# Side-chain changes in an antibody Fv directed at At4g17700

The target was the uncharacterized *Arabidopsis thaliana* protein At4g17700.

Target sequence: MEEYEFLVRVREAGGFDIEHLMDTKPSSCVIGCREFDNNDDYNAHIVLFARMGIHKYNMIQGTNLQLSCVEKYNYRSPRVYSAFYITLIAKDPDACNSLVTFQTRVVEEGFNMTKLSCNIARPKPGPQENAALPRHSVDLEPVDVFYKGSLPEWPPEDAFNDNI

Starting Fv: VH: EVQLVESGGGVVQPGRSLRLSCSASGFTFSDYAMSWVRQAPGKGLEWVAYISYDGSNTYYPDSVKGRFTISRDNSKNTLFLQMDSLRPEDTGVYFCAREWDYEYFDYWGQGTPVTVSS VL: DIQMTQSPSSLSASVGDRVTITCRASQDISNYLTWYQQTPGKAPKLLIYDASNLQTGVPSRFSGSGSGTDYTFTISSLQPEDIATYYCQQYFTYPYTFGQGTKLQIT

Co-folded model of the target and the binder:
Amino acid sequence: MEEYEFLVRVREAGGFDIEHLMDTKPSSCVIGCREFDNNDDYNAHIVLFARMGIHKYNMIQGTNLQLSCVEKYNYRSPRVYSAFYITLIAKDPDACNSLVTFQTRVVEEGFNMTKLSCNIARPKPGPQENAALPRHSVDLEPVDVFYKGSLPEWPPEDAFNDNI
Amino acid sequence: EVQLVESGGGVVQPGRSLRLSCSASGFTFSDYAMSWVRQAPGKGLEWVAYISYDGSNTYYPDSVKGRFTISRDNSKNTLFLQMDSLRPEDTGVYFCAREWDYEYFDYWGQGTPVTVSS
Amino acid sequence: DIQMTQSPSSLSASVGDRVTITCRASQDISNYLTWYQQTPGKAPKLLIYDASNLQTGVPSRFSGSGSGTDYTFTISSLQPEDIATYYCQQYFTYPYTFGQGTKLQIT
């Protein structure tokens, strides 16, 4: 499979659930899939990025979701940037500590140093997410509080420059 | 400062060929996929060709497939578009565009005009 | 192919006005959407990528929002230099496709 065809299929799958595509990944393609491991030093970056995504969502939606754990992440680190597609579990204290699977994409640009951006931060969509029907997301997210999550810790500088 | 400069546009008759060039500077050309995008007079934008960073993969919409050929010379920081069997509907301004890593076009050239008319 | 539909096709506004342009995709594009500005006789310029992220050097009066199939581009306080045609473009899958454009004029 050609690299651009593989990348298109990754984008069509949304970037978060791509394990079924990895058997067809070209060797030239710099994409990794990781299950989250509590003992990996790389985890500090992923936890920081997960908290950034939750923080952005909370600020926009007026929620106070909190990070419970990171499930998995995919990364792409071709040349001048790294993109991380992180799947995590968030807890909603305002909804009886209910748990929600949450997705966030965080991009780190290399030579410009320390530019981080978050362009996807959302509860994981269900089969009817785009149907404009009253679904679990309407009932799940009361909006009347500002973000109360933990402050992110800045990862070590060298953690952003490695390809895994 | 990223710069992309197109050349090679002109007026040609239907059925003839034209070769466009795009000279790149201000970035590592061989790290980026590139595309050509065209704009008919007073109309919107249409993507017409893609090439991967090393030239190993190319892609075209059906409107130009089999007539247009994109290529690159990374040693000269130059992108090319060979346009064969030109039609009047190919008339427009042709832009060279840098893809941000197979996603979107972050820098564009100023364009080169192509007119295909009898 | 994914069809991109912009609304309105053209609009006029005064300096200082809030301007809103919408873009609808024929299917879910998962925020793989850019907004470009094209001033007359010039090349397009990237303003917003990934639906909501400002490109470096773009003034903060420009913003983007939306998800799924429905996206919005906003100029919070229109300036004279903002006279241009604005395009949305999806990059979810090939072929990349553009909206037909929205021509913005000042009254």

All structures and binding outcomes were computational predictions, and none was measured experimentally.

## The light-chain loops and their heavy-chain neighbours

The first candidate changed CDR-L3 with L:F92Y, L:T93N and L:Y94W (H: and L: mark the binder's heavy and light chains, target residues have no prefix, and each chain is numbered sequentially). The modelled complex suggested that these changes tightened binding relative to the starting design. They added a hydroxyl, an amide and a larger ring, but neither design had a reliable placement on the target, so contacts could not explain the gain. This candidate became the current lead.

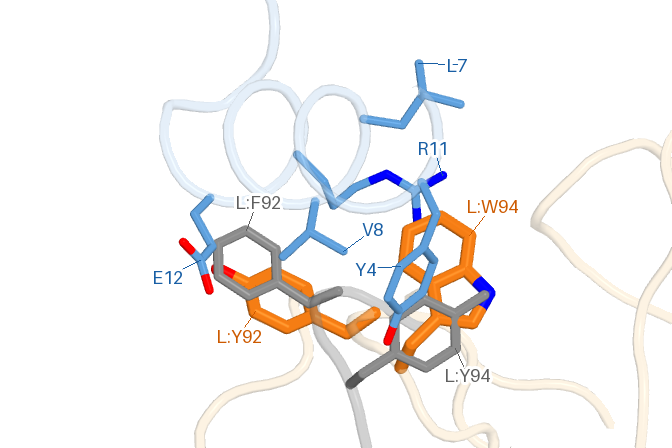
L:Y94W and L:F92Y are shown with Y4, L7, V8, R11 and E12, with old side chains in gray, new ones in orange and target residues in blue. Here and below, any dashes link polar atoms that lie close in one sampled model; only those that persist from model to model count as bonds in the text.

With H:E103L, L:N53D and L:W94L, predicted affinity diminished versus the current lead. The changes took a negative charge from CDR-H3, put one in CDR-L2 and shrank a CDR-L3 side chain. The binding mode remained uncertain, leaving the cause open, and the candidate was dropped.

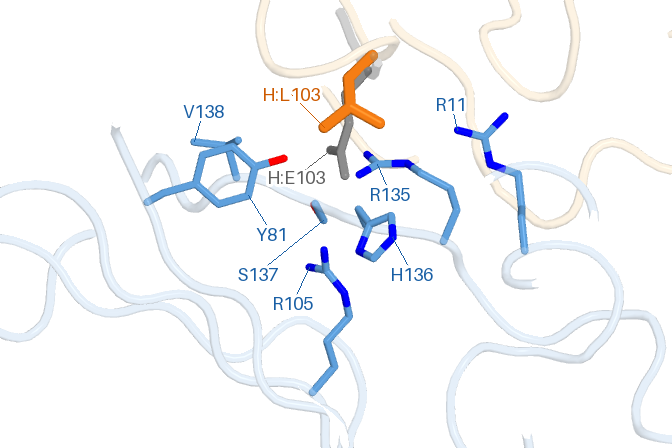
H:E103L is shown with target residues including R11, Y81, R105 and R135.

Owing to H:Y59F, H:W100Y and L:D50T, the predicted interaction was undermined. A hydroxyl and a carboxylate were removed and an indole became a smaller phenol, again with no dependable contacts to interpret. The current lead stood.

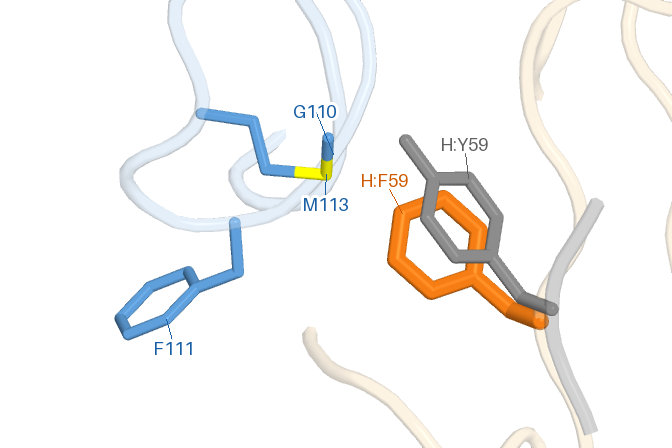
H:Y59F is shown with target G110, F111 and M113, the earlier binder superimposed on the new pose.

The outcome of L:D28S, L:N53E and L:W94L was a predicted gain in binding, and all three were carried forward. The Fv now had a defined position on the target: L:L94 packed against Y4 in the N-terminal helix, L:E53 grazed N119, and L:S28 had no consistent partner. Leucine offers a nonpolar surface suited to a tyrosine ring, but L:W94L had also featured in the unsuccessful second candidate and could not be credited alone.

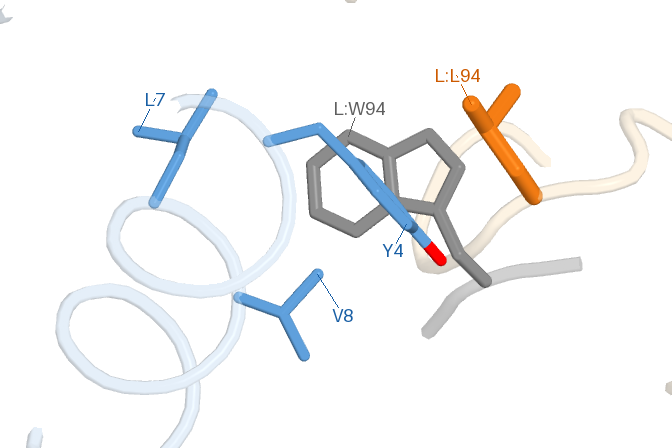
L:W94L is shown with target Y4, L7 and V8.

Bearing H:Y102D, L:S52I and L:L94W, the binder was predicted to bind far less strongly. In the current lead, H:Y102 hydrogen-bonded to E3, lay against E3, Y4 and L7, and made a backbone hydrogen bond to R11. Aspartate probably gave up that packing while bringing a like charge towards E3. The candidate also replaced the leucine on Y4 and the non-contacting L:S52. It lacked a defined placement and was discarded.

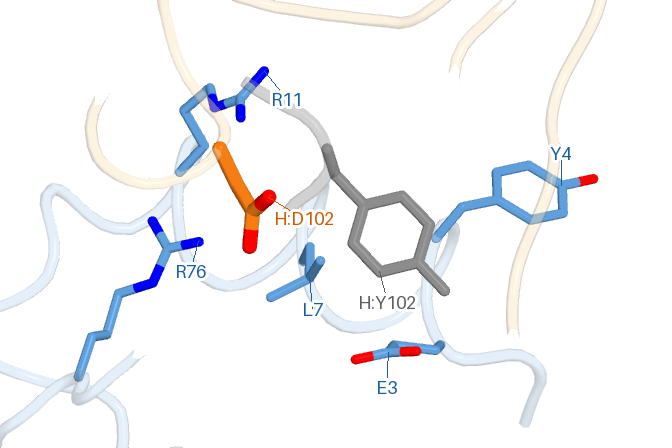
H:Y102D is shown with target E3, Y4, L7, R11 and R76.

Modelling suggested that H:Y59W, L:S28D and L:E53N greatly loosened binding. H:Y59 had hydrogen-bonded to E2 and rested on Y4, a double role that the bulkier, hydroxyl-free tryptophan may not have filled. The light-chain reversions affected positions with little or no contact, although their share was not isolated. The pose became uncertain, and the current lead was kept.

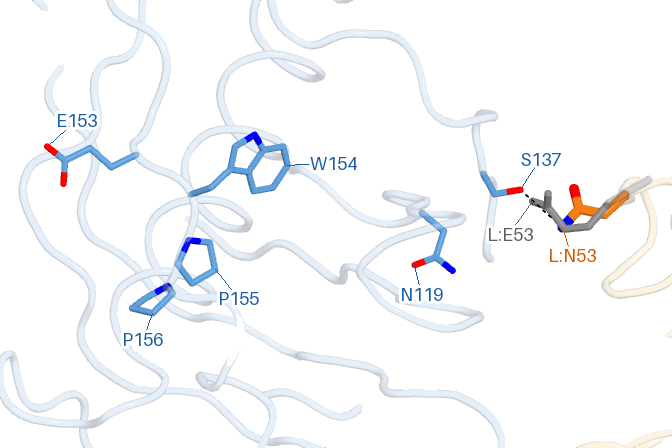
L:E53N is shown with target N119, S137 and E153 to P156.

With L:S28G, L:S30Y, L:N31D and L:E53N, predicted affinity improved slightly over the current lead. L:Y30 just reached R11, where serine had made no consistent contact. L:G28 and L:D31 did not engage the target, and L:N53 grazed N119 as glutamate had. The longer reach of tyrosine may have helped, though the contacts changed little. All four changes were adopted.

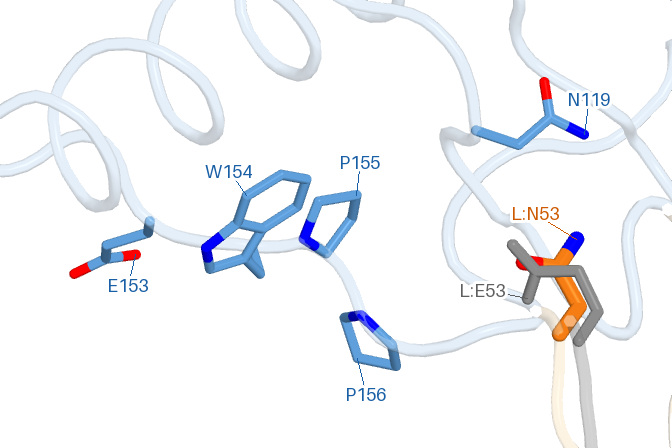
L:E53N is shown with target N119, E153, W154, P155 and P156.

## The heavy-chain loops and the region around R11

Through H:Y53E, H:W100V and H:Y102H, the predicted interaction was severely undermined. H:Y53 had packed against R79, H:W100 against Y81 and E109, and H:Y102 against the N-terminal helix. Every replacement was smaller, so lost packing surface was a plausible cause. Glutamate might in principle pair with R79, but no reliable arrangement emerged, and the candidate was set aside.

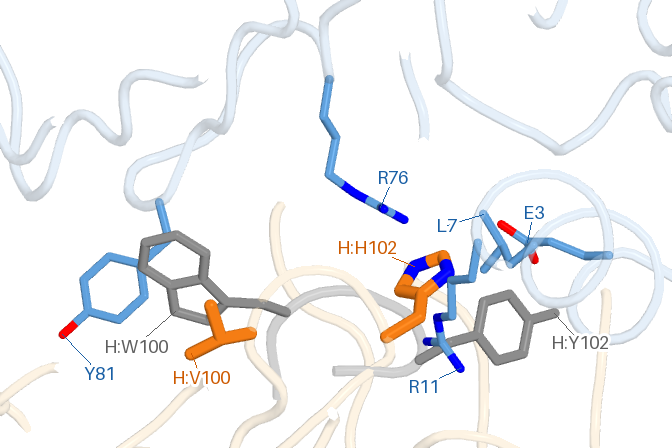
H:Y102H and H:W100V are shown with target E3, L7, R11, R76 and Y81, the earlier binder superimposed on the new pose.

The outcome of H:N57R and H:W100R was a large predicted loss of binding. H:N57 had hydrogen-bonded to E3, and H:W100 had lain against Y81 and E109. Each arginine thus had a potential acidic partner, yet the Fv lost its defined position. Nearby opposite charges were apparently insufficient, although the pair did not reveal which change was responsible. Neither was kept.

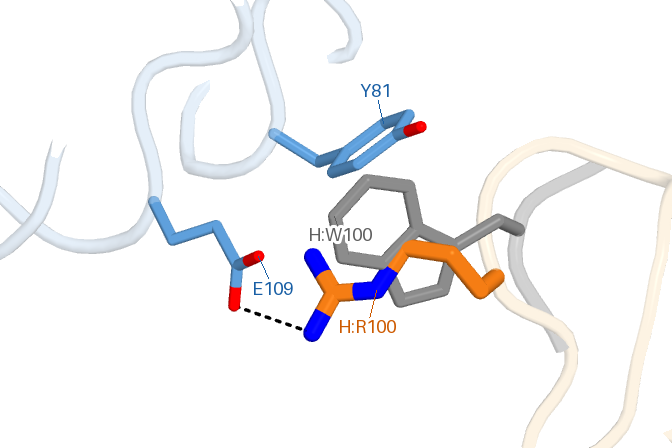
H:W100R is shown with target Y81 and E109, the earlier binder superimposed on the new pose.

Bearing H:Y32W alone, the binder was predicted to bind slightly more strongly, and it became the current lead. Tryptophan packed against V80 as tyrosine had, and H:W100 now met V80 too. The larger ring may have allowed fuller burial of this nonpolar loop residue.

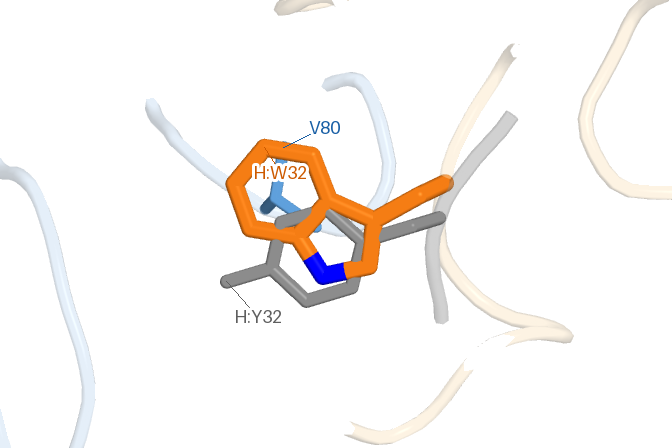
H:Y32W is shown with target V80.

The modelled complex suggested that H:W100F, H:Y102H and L:Y91W loosened binding greatly, so the current lead stood. The changes shrank the rings facing V80, Y81 and E109 and the N-terminal helix, and enlarged a residue that made a backbone hydrogen bond to R11. No dependable pose remained. Every replacement of H:Y102 had accompanied a large loss, which suggested its importance, although it was never changed alone.

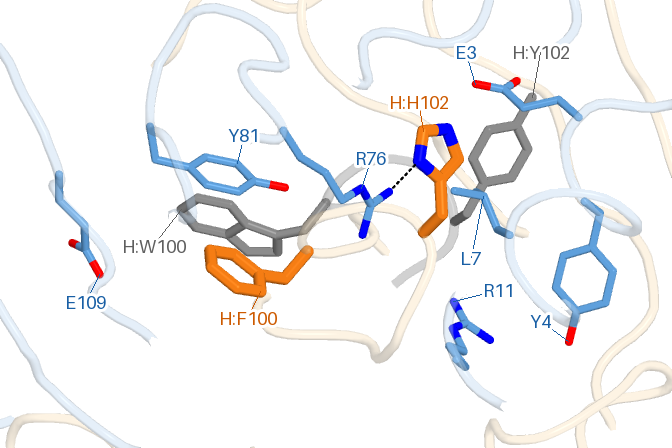
H:Y102H and H:W100F are shown with target E3, Y4, L7, R11, R76, Y81 and E109.

With H:W32Y and L:Y91W, predicted affinity diminished versus the current lead. L:W91 kept the backbone hydrogen bond to R11 and added packing there, while H:Y32 still met V80. The Fv shifted, however. H:E103 exchanged its salt bridge with R11 for one with R76, L:D50 paired with R105, L:L94 gained a backbone hydrogen bond to Y4, and H:W100 left V80. Undoing the earlier small gain at H:32 probably contributed, and the new contacts did not compensate. The candidate was dropped.

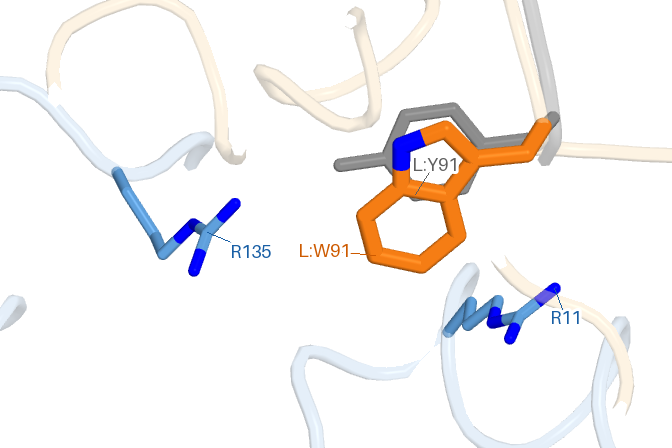
L:Y91W is shown with target R11 and R135.

Owing to H:S30Y, H:W32F, L:N53Q and L:L94A, the predicted interaction was strongly undermined. H:S30 and L:N53 had only brushed R79 and N119, respectively, whereas H:W32 and L:L94 had packed against V80 and Y4. Shrinking those two side chains, especially to alanine, could have uncovered nonpolar surface, but the new placement was too uncertain to confirm this. The current lead was retained.

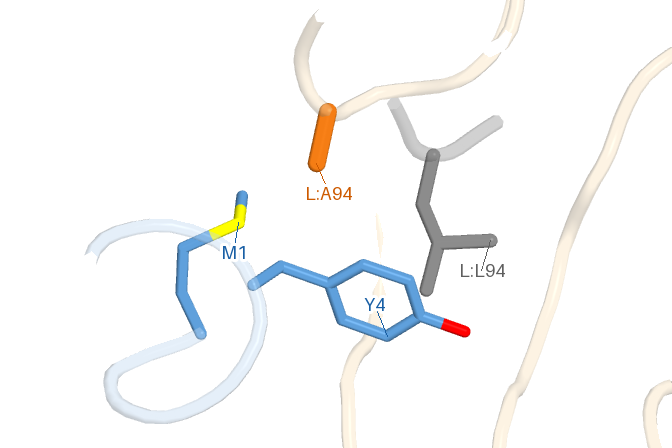
L:L94A is shown with target M1 and Y4.

## CDR-H2, CDR-H3 and the interface rim

The outcome of H:W32Y, H:S52K, H:Y104W, L:N53T and L:Q55E was a slight predicted gain in binding. H:K52 formed a salt bridge with E3 where serine had no consistent partner, and H:E103 gained one with R76. These may have offset the loss of the H:N57 hydrogen bond to E3 and of H:W100 packing against V80. H:W104 and L:T53 gave up marginal contacts with E109 and N119, respectively, and L:E55 remained unengaged. All five changes were carried forward.

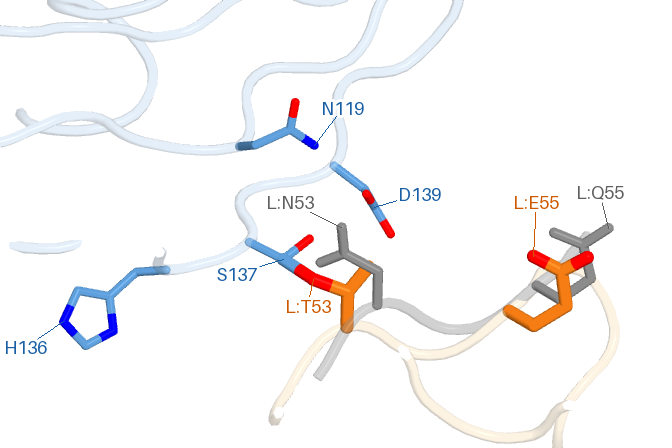
L:N53T and L:Q55E are shown with target N119, H136, S137 and D139.

Bearing H:T58K, the binder was predicted to bind with essentially unchanged strength. Neither threonine nor lysine consistently touched the target. Elsewhere, H:K52 packed against E3, H:Y59 hydrogen-bonded to the E3 backbone and L:S52 hydrogen-bonded to H136, without evident benefit. The change was not adopted.

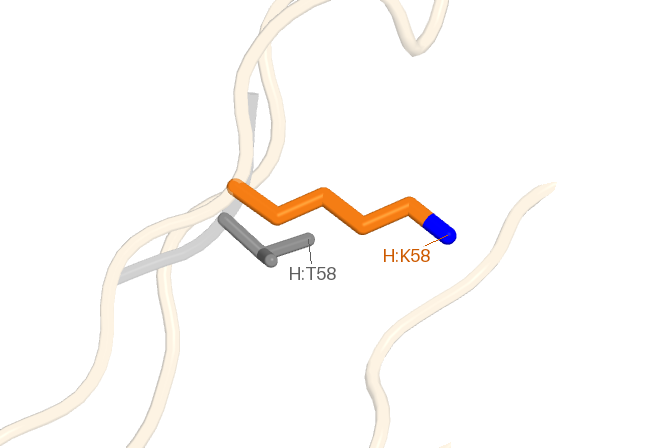
H:T58K is shown with no target residue near enough to be drawn.

The modelled complex suggested that H:P61A and H:W100R tightened binding, and both were kept. Arginine preserved the packing against Y81, reached V80 and formed a salt bridge with E109, against which tryptophan had only packed. Its aliphatic stem and charged tip plausibly suited this mixed nonpolar and acidic patch. New packing joined H:D31 to V80, H:E103 to Y81 and L:Y30 to E12, while salt bridges from H:E103 to R11 and L:D50 to R135 were lost.

H:W100R had earlier fared badly alongside H:N57R, so its value appeared to depend on the surrounding sequence. The framework position H:61 had no consistent target contact before or after, but an indirect effect of removing proline could not be excluded.

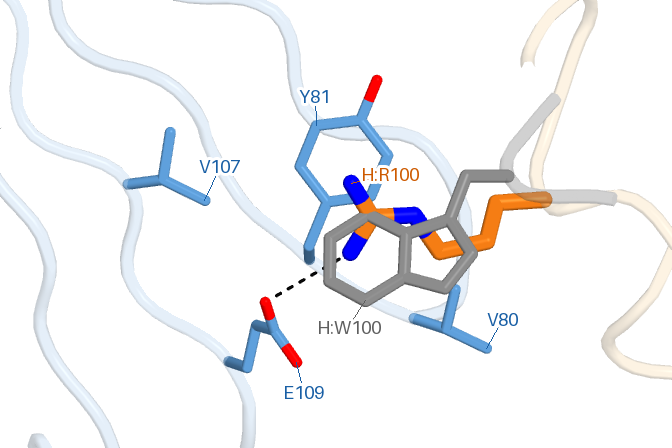
H:W100R is shown with target V80, Y81, V107 and E109.

## The interface as a whole

This last candidate was the best overall. It was predicted to bind far better than the starting design, although its interface was modelled with only moderate confidence.

Final Fv: VH: EVQLVESGGGVVQPGRSLRLSCSASGFTFSDYAMSWVRQAPGKGLEWVAYIKYDGSNTYYADSVKGRFTISRDNSKNTLFLQMDSLRPEDTGVYFCARERDYEWFDYWGQGTPVTVSS VL: DIQMTQSPSSLSASVGDRVTITCRASQGIYDYLTWYQQTPGKAPKLLIYDASTLETGVPSRFSGSGSGTDYTFTISSLQPEDIATYYCQQYYNLPYTFGQGTKLQIT

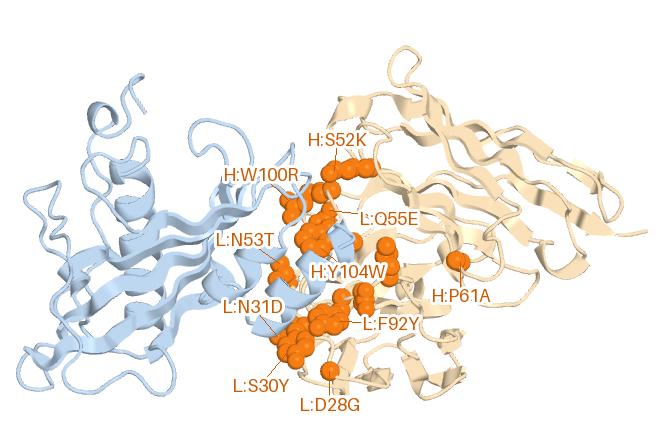
The whole final complex is shown with the target in pale blue, the binder in pale orange and side chains differing from the start as orange spheres.

The predictions favoured a binder that covered the target's N-terminal helix with aromatic and aliphatic side chains while meeting its acidic residues with polar groups. Tyrosines at H:102 and H:59 did both, packing against Y4 and hydrogen-bonding to E3 and E2, respectively. Lysine at H:52 paired with E3, and leucine at L:94 rested on Y4. Further along the helix, L:Y92 and L:N93 covered V8, L:Y32, L:Y91 and L:Y92 engaged R11, and L:Y30 met E12.

Around R76 to Y81 and E109, the models favoured complementary charge combined with packing. This meant aspartates at H:31 and H:101 for R79 and R76, tyrosine at H:53 against R79, tyrosine or tryptophan at H:32 against V80, and glutamate at H:103 hydrogen-bonded to Y81. In the final sequence context, it also meant arginine at H:100 for E109.

The predictions disfavoured combinations that replaced H:Y102 or H:Y59, cut L:L94 to alanine, enlarged L:Y91 to tryptophan, put a smaller uncharged residue at H:100, or placed arginines at H:57 and H:100 together. Because these changes came in groups, the cautions applied most firmly to the combinations examined.